Mutating a minibinder against a YcfA family protein

The target is a YcfA family protein from Methanomicrobiales: MSLKKRDFSKAATSKGYIEVRAGNHVFYRFTDSEGKICDRVHTRMSHGSAKDLSNDLLAKMYKQMKFDKKTDLEEYIKCTFTEEKYRNHLRNKGYEV

The starting minibinder is: QSKKEILEILIKRANYYIEKIKEVLKKMEEEAKKKGKKPKSKLYRELKKLFAEFFELAFDVSEAYDENPSNEKLYELMKRSRKLINKLKKL

The two are predicted to dock like this:
């Protein structure tokens, strides 16, 4: 079963990201507990006709979002990696979120 | 100042303006909603465009930070930041 771009959008915007559509991309910027934009925790997707998240895209996205593994991002999309777990993960890496 | 220190300044600056534009857009949208309308002013459209451009800048600065950019790339990002801020000030 493949992961969908719409599932990512729903998970990310419910778990601390803001979403901005610009040109050929949709941008995601993470926010701290006060709602302020966080430095360097981000990702983007193309608007292309493909509905699925390719393995190549997932491999770029998980690094940009500061996950350790692609499977962490997959769990984030499937909602088994909670917002609080993600914020704790980022805090352990030194991000003020 | 090292390259990474400059990039940190650029991303914090971009994030600052992202937040400020977001606040203004929210107020304009709320005001229009009270009248049962969507915002349609030239100012609103230009602010939405700049909002997106600051997001693109912040993304590119963050990538450069991770990739340790050339001096030429750093200078280009600094010019982009100044240009976008100047556009905003003229609104």
């Amino acid at each position: 079963m493949s992961l969908k771009k719409r599932d990512f959008s729903k998970a990310a915007t419910s778990k601390g990201y803001i979403e901005v559509r610009a040109g050929n991309h949709v941008f995601y910027r993470f926010t701290d507990s006060e709602g302020k934009i966080c430095d360097r925790v981000h990702t983007r997707m193309s608007h292309g006709s493909a509905k699925d998240l390719s393995n190549d895209l997932l491999a770029k996205m998980y690094k940009q979002m500061k996950f350790d593994k692609k499977t962490d991002l997959e769990e984030y999309i499937k909602c088994t990696f909670t917002e609080e777990k993600y914020r704790n993960h980022l805090r352990n890496k030194g991000y003020e979120v | 100042q090292s390259k990474k220190e400059i990039l940190e300044i650029l991303i914090k600056r971009a994030n600052y303006y992202i937040e400020k534009i977001k606040e203004v857009l929210k107020k304009m949208e709320e005001e229009a909603k009270k009248k049962g309308k969507k915002p349609k002013s030239k100012l609103y459209r230009e602010l939405k465009k700049l909002f997106a451009e600051f997001f693109e800048l912040a993304f590119d600065v963050s990538e450069a930070y991770d990739e340790n950019p050339s001096n030429e790339k750093l200078y280009e990002l600094m010019k982009r930041s100044r240009k976008l801020i100047n556009k905003l000030k003229k609104l």

Nothing here is measured; every structure and every effect on binding is a prediction.

What does I11→R + A52→L, in the binder's first and second helices, do to the starting design? Predicted affinity decreases. Binder I11 originally rests against target D39 and R40, while A52 only grazes target V20 and A22. The mutant cannot be placed reliably on the target, so contacts cannot show whether the new charge or the extra bulk is responsible. The starting design remains the template, the design on which the next mutant is built.

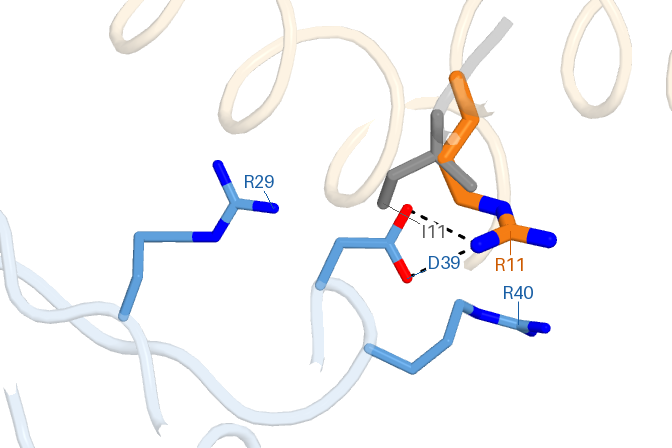
Binder I11→R near target R29, D39 and R40, with the old side chain gray, the new one orange and target residues blue. These views use one predicted model apiece and draw its polar contacts as dashes; some don't hold up in repeat predictions, and the text doesn't count them.

How does E19→L + F51→Y + E56→I fare? It scores below the template and is dropped. In the first helix, binder E19 hydrogen bonds to the backbone of target I37, which a leucine side chain cannot do. In the second, F51 and E56 lie against target V20 and F27. Losing the hydrogen bond may contribute, but the mutant's position is too uncertain to tell.

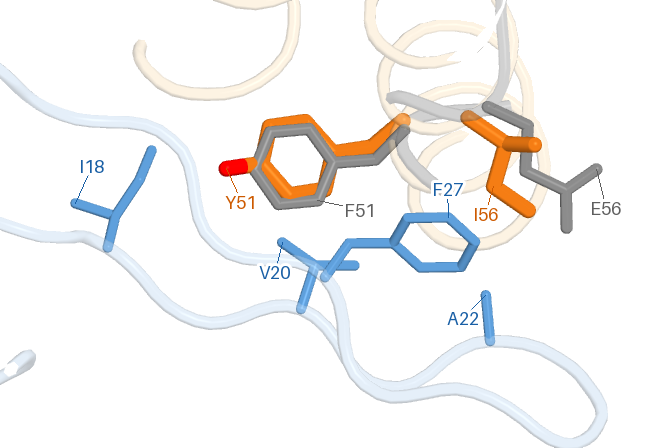
Binder E56→I and F51→Y beside target I18, V20, A22 and F27.

What about E63→Y + D66→N, further along the second helix? The pair is expected to hurt, so the template stays. Binder E63 only brushes target H42 and Q64, but D66 forms salt bridges with target R40 and K66. Asparagine keeps roughly the shape of aspartate without its charge, a plausible cost beside these basic residues, though there is no dependable structure to check.

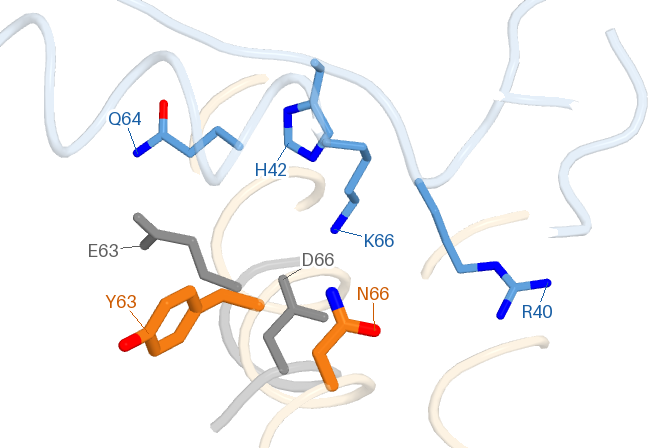
Binder D66→N and E63→Y with target R40, H42, Q64 and K66.

What happens with F55→Q + F59→H, a turn apart on the second helix? Predicted affinity increases, and this mutant becomes the template. Binder F55 lies across target I18, V20 and R29, whereas Q55 touches F27 and hydrogen bonds to R29. Binder F59 sits against target F27, H42, T43 and R44; H59 stays against H42 and R44 and hydrogen bonds to both.

Elsewhere, binder F51 reaches target A22 and binder E56 gains packing and a hydrogen bond with target H25, while binder N15 loses touch with target I37. This partly polar surface seems to suit side chains that can both pack and hydrogen bond, though neither mutation can be credited alone.

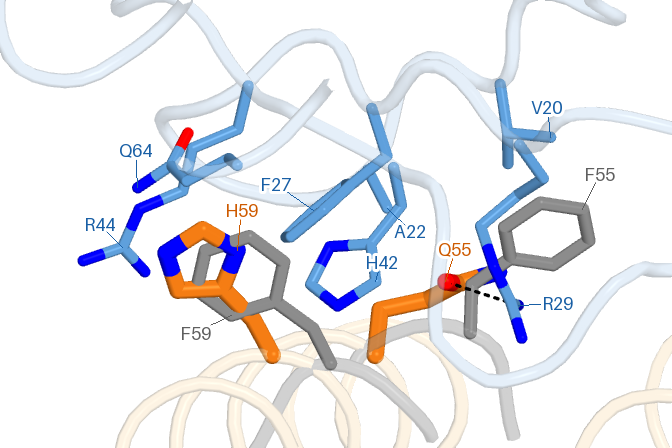
Binder F59→H and F55→Q among target residues including F27, R29, H42 and R44.

How does the template respond to N15→R + S62→V? The mutant scores far above it and takes its place. In the first helix, binder N15 hydrogen bonds to target R29 and D39. The longer, positive R15 lies along target I37 and D39 and forms a salt bridge with D39, although it also comes close to the like charge of R29.

In the second helix, binder S62 touches and hydrogen bonds to target H42; V62 gives up that bond and fits against both R40 and H42. The salt bridge and broader packing probably outweigh the costs, but each mutation's share is unknown.

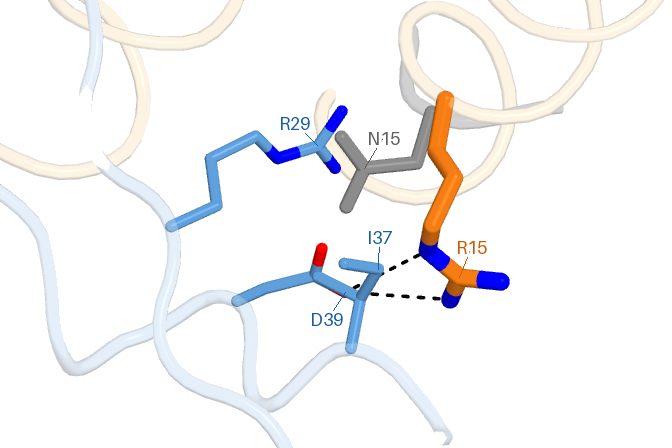
Binder N15→R beside target R29, I37 and D39.

What comes of D60→W + E63→Y in the second helix? It is computed to be strongly unfavorable and is discarded. Both binder acids make only glancing contact, D60 with target R44 and E63 with target H42 and Q64. Large aromatic rings might crowd this area, or the negative charges might be missed, but the model finds no trustworthy arrangement to settle the matter.

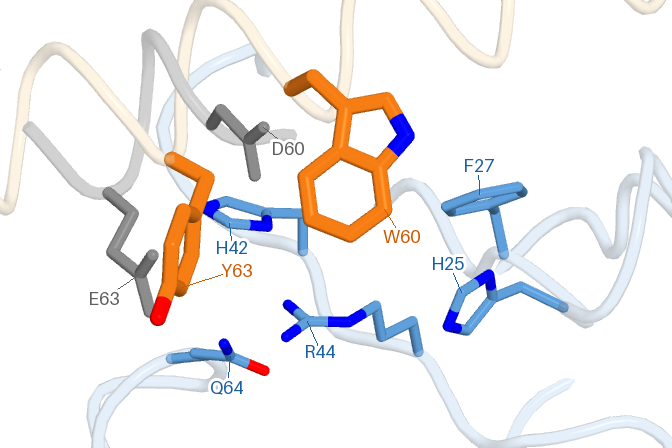
Binder D60→W and E63→Y with target H25, F27, H42, R44 and Q64.

Where does R15→A + F51→I lead? By the model, this mutant is far less likely to bind, and the template stands. Alanine cannot make binder R15's salt bridge with target D39, and isoleucine lacks the ring that binder F51 sets against target V20 and A22. Either loss could matter, and how the mutant would sit is unresolved.

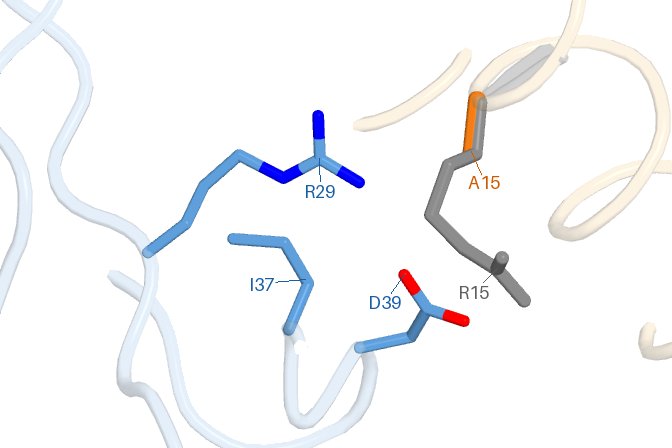
Binder R15→A, laid onto the template's pose, near target R29, I37 and D39.

What is the effect of I11→V + A52→Y + V62→A? Predicted affinity decreases sharply, so none is kept. Binder V11 still touches target D39, and Y52 adds target R21 to alanine's contact with A22. Binder A62 keeps target H42 but no longer reaches R40. Meanwhile binder Q55 gains target V20, but binder F51 and E56 lose their packing against target A22 and H25. The tyrosine may displace its neighbors while the alanine leaves a gap; a new contact does not guarantee a better interface.

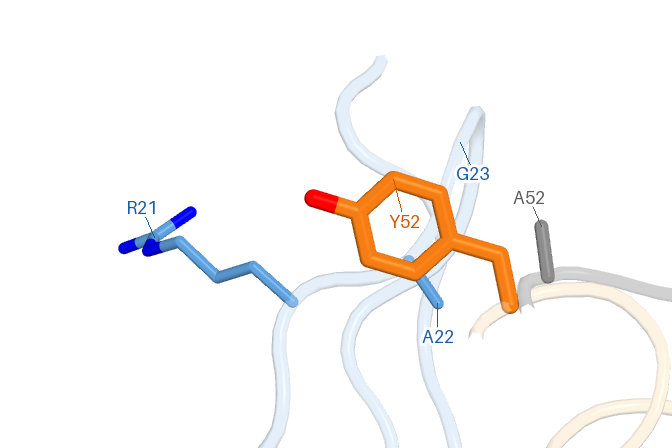
Binder A52→Y next to target R21, A22 and G23.

How does K22→Q + A58→N + E63→N compare? It is computed to be favorable and becomes the template. Binder position 22 has no lasting target contact either way, and N58 just reaches target R29, where alanine has no steady partner. The clearest difference is at 63: glutamate only skims target H42 and Q64, while the shorter, neutral asparagine hydrogen bonds to H42 and rests against Q64. That is a likely source of the gain, though it is not tested alone.

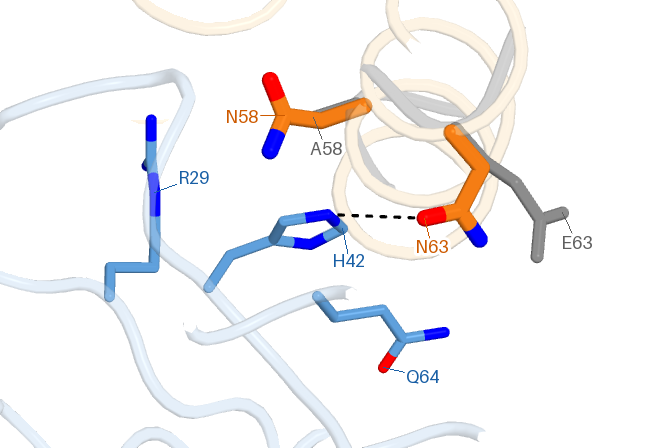
Binder E63→N and A58→N with target R29, H42 and Q64.

Does R13→D + E56→D change the prediction? Hardly: it scores level with the template, which is retained. Binder position 13 does not engage the target with either charge. Binder D56 preserves glutamate's hydrogen bond to target H25 and salt bridge with R44 but loses the packing against H25 and F27, suggesting that this packing is dispensable here.

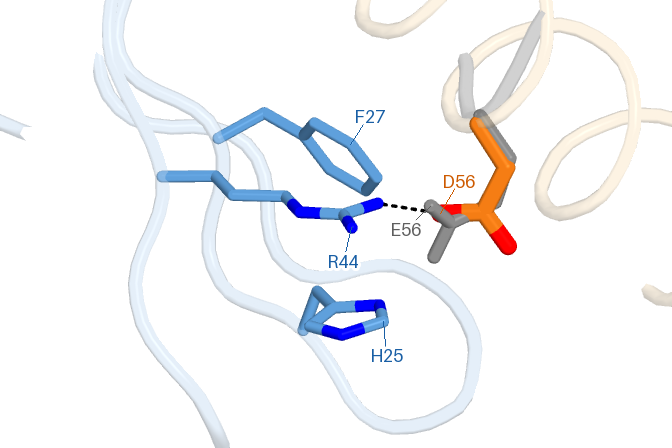
Binder E56→D beside target H25, F27 and R44.

And E56→D + M78→Q? Predicted affinity is about the same, and the template is unchanged. Binder position 78, in the third helix, has no steady target contact before or after. The shorter D56 again gives up packing while keeping its polar links to target H25 and R44.

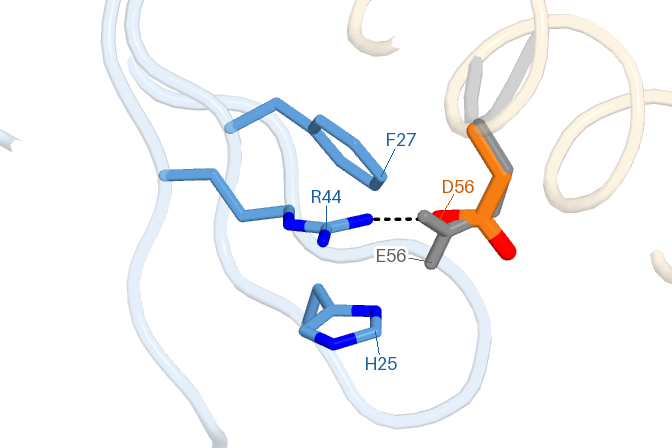
Target H25, F27 and R44 around binder E56→D.

What does N71→K + K90→A do in the third helix? It is computed to be neutral and is not carried forward. Neither binder position holds a contact with the target in either design, which probably explains why moving a positive charge along this helix matters so little.

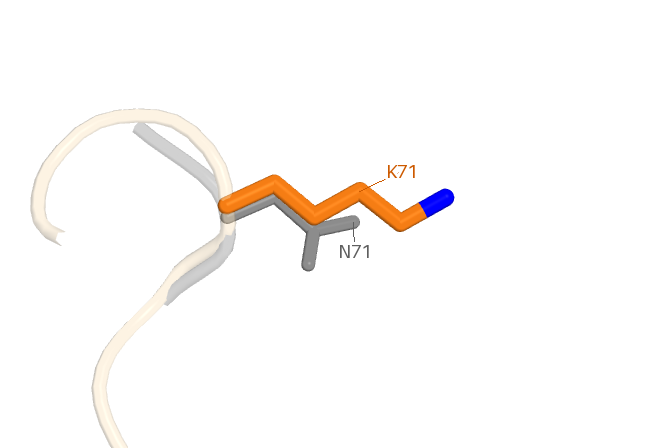
Binder N71→K, with no target residue close enough to draw.

How does E56→D + N71→E turn out? It is expected neither to help nor to hurt, leaving the template in place. Binder E71, like the asparagine it replaces, finds no regular partner on the target. D56 loses contact with target F27, but its carboxylate still reaches H25 and R44.

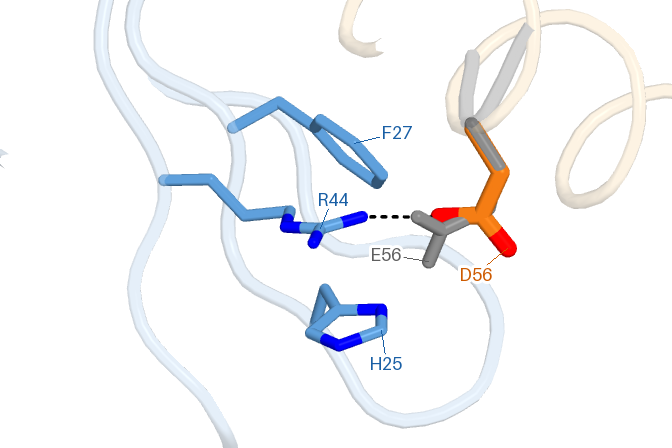
Binder E56→D facing target H25, F27 and R44.

What follows from F51→M + E56→G + D66→L, spread along the second helix? The mutant scores far below the template and is set aside. It removes the binder's ring against target V20 and A22, the acid that links to H25 and R44, and the acid that pairs with R40 and K66. Glycine also tends to destabilize helices. With no reliable placement of the mutant, the cost cannot be divided among these changes.

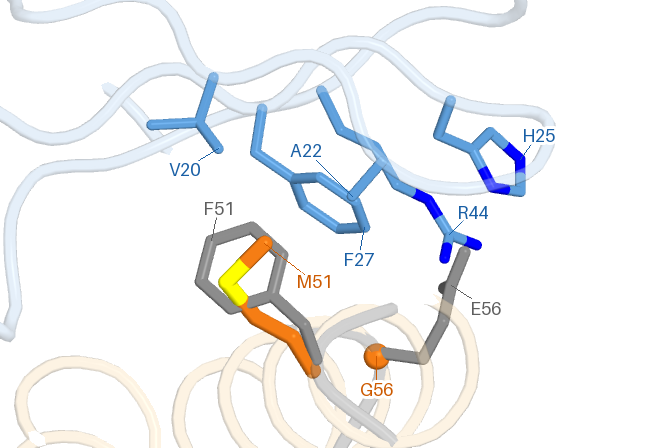
Binder E56→G and F51→M, laid onto the template's pose, with target V20, A22, H25, F27 and R44.

What about Q1→M + N58→A? By the model, it is about as likely to bind as the template, which stays. The binder's first residue has no steady target contact in either form, and restoring alanine at 58 removes only a faint touch on target R29. This supports the idea that N63, more than N58, accounts for the earlier gain.

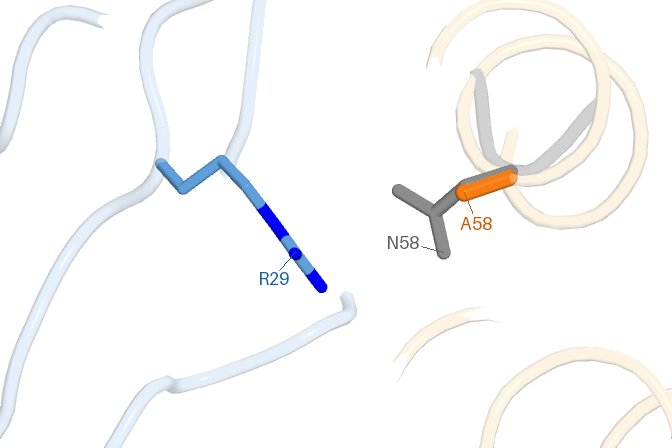
Binder N58→A near target R29.

How does L25→I + Y75→K + K90→A perform? Predicted affinity holds steady, and the mutations are not adopted. Binder position 25 is in the first helix, and 75 and 90 are in the third. None maintains contact with the target before or after, consistent with the flat result.

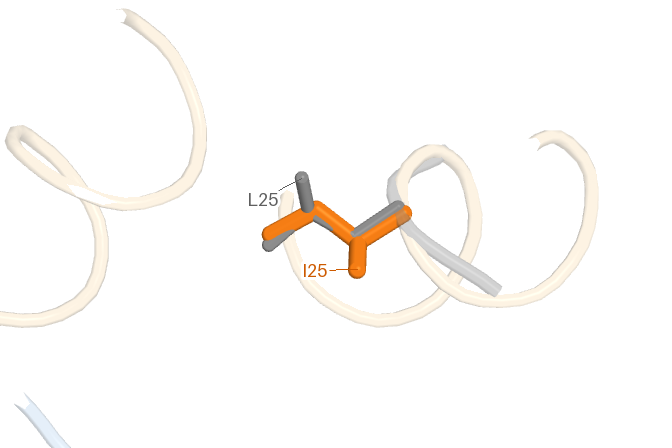
Binder L25→I, with no target residue near enough to show.

What results from E30→K + E56→D? It scores about even with the template and does not replace it. The charge reversal in the binder's first helix neither makes nor breaks a lasting target contact. D56 once more sheds packing but retains the hydrogen bond to target H25 and the salt bridge with R44.

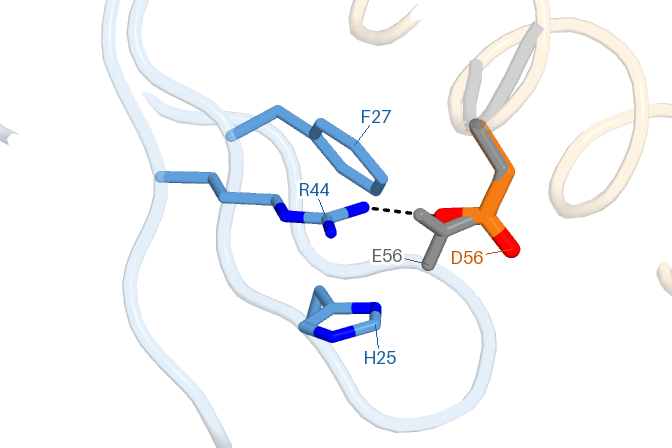
Binder E56→D alongside target H25, F27 and R44.

The best design overall carries N15→R + K22→Q + F55→Q + A58→N + F59→H + S62→V + E63→N. It scores far above the start, and its interface is predicted with confidence. Its sequence is: QSKKEILEILIKRARYYIEKIQEVLKKMEEEAKKKGKKPKSKLYRELKKLFAEFQELNHDVVNAYDENPSNEKLYELMKRSRKLINKLKKL

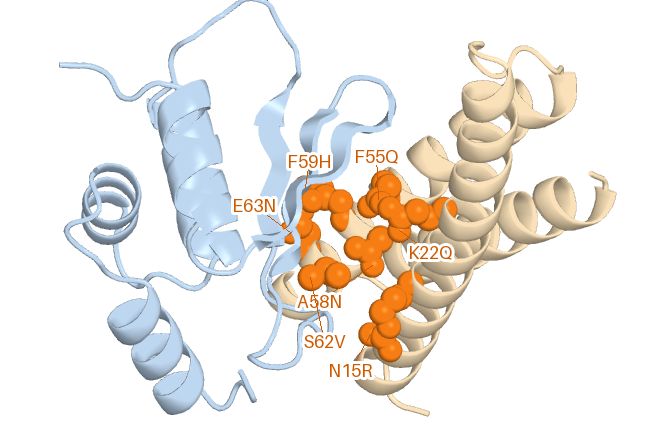
The whole final complex, with the target pale blue, the binder pale orange and side chains that differ from the start as orange spheres.

The predictions favor an interface carried mainly by the binder's second helix, mixing hydrogen bonds with close packing. At its center, they favor Q55 against target F27, H59 hydrogen bonding to target H42 and R44, and N63 meeting target H42 and Q64. Nonpolar support comes from an aromatic F51 on target V20 and A22, a small A52 beside it, and V62 against target D39, R40 and H42, while binder Y65 leans on target R40.

They also favor matching charges: an acid at binder 56 for target H25 and R44, with glutamate and aspartate doing about equally well, and D66 for target R40 and K66. From the first helix, binder R15 pairs with target D39, and I11 packs against the same residue.

The changes to avoid, all judged from combined mutations, are adding bulk at binder 52, 60 or 63, shrinking 15 or 62, replacing F51, and removing the acids at 56 or 66. The mutations tried in the third helix offer no predicted gain.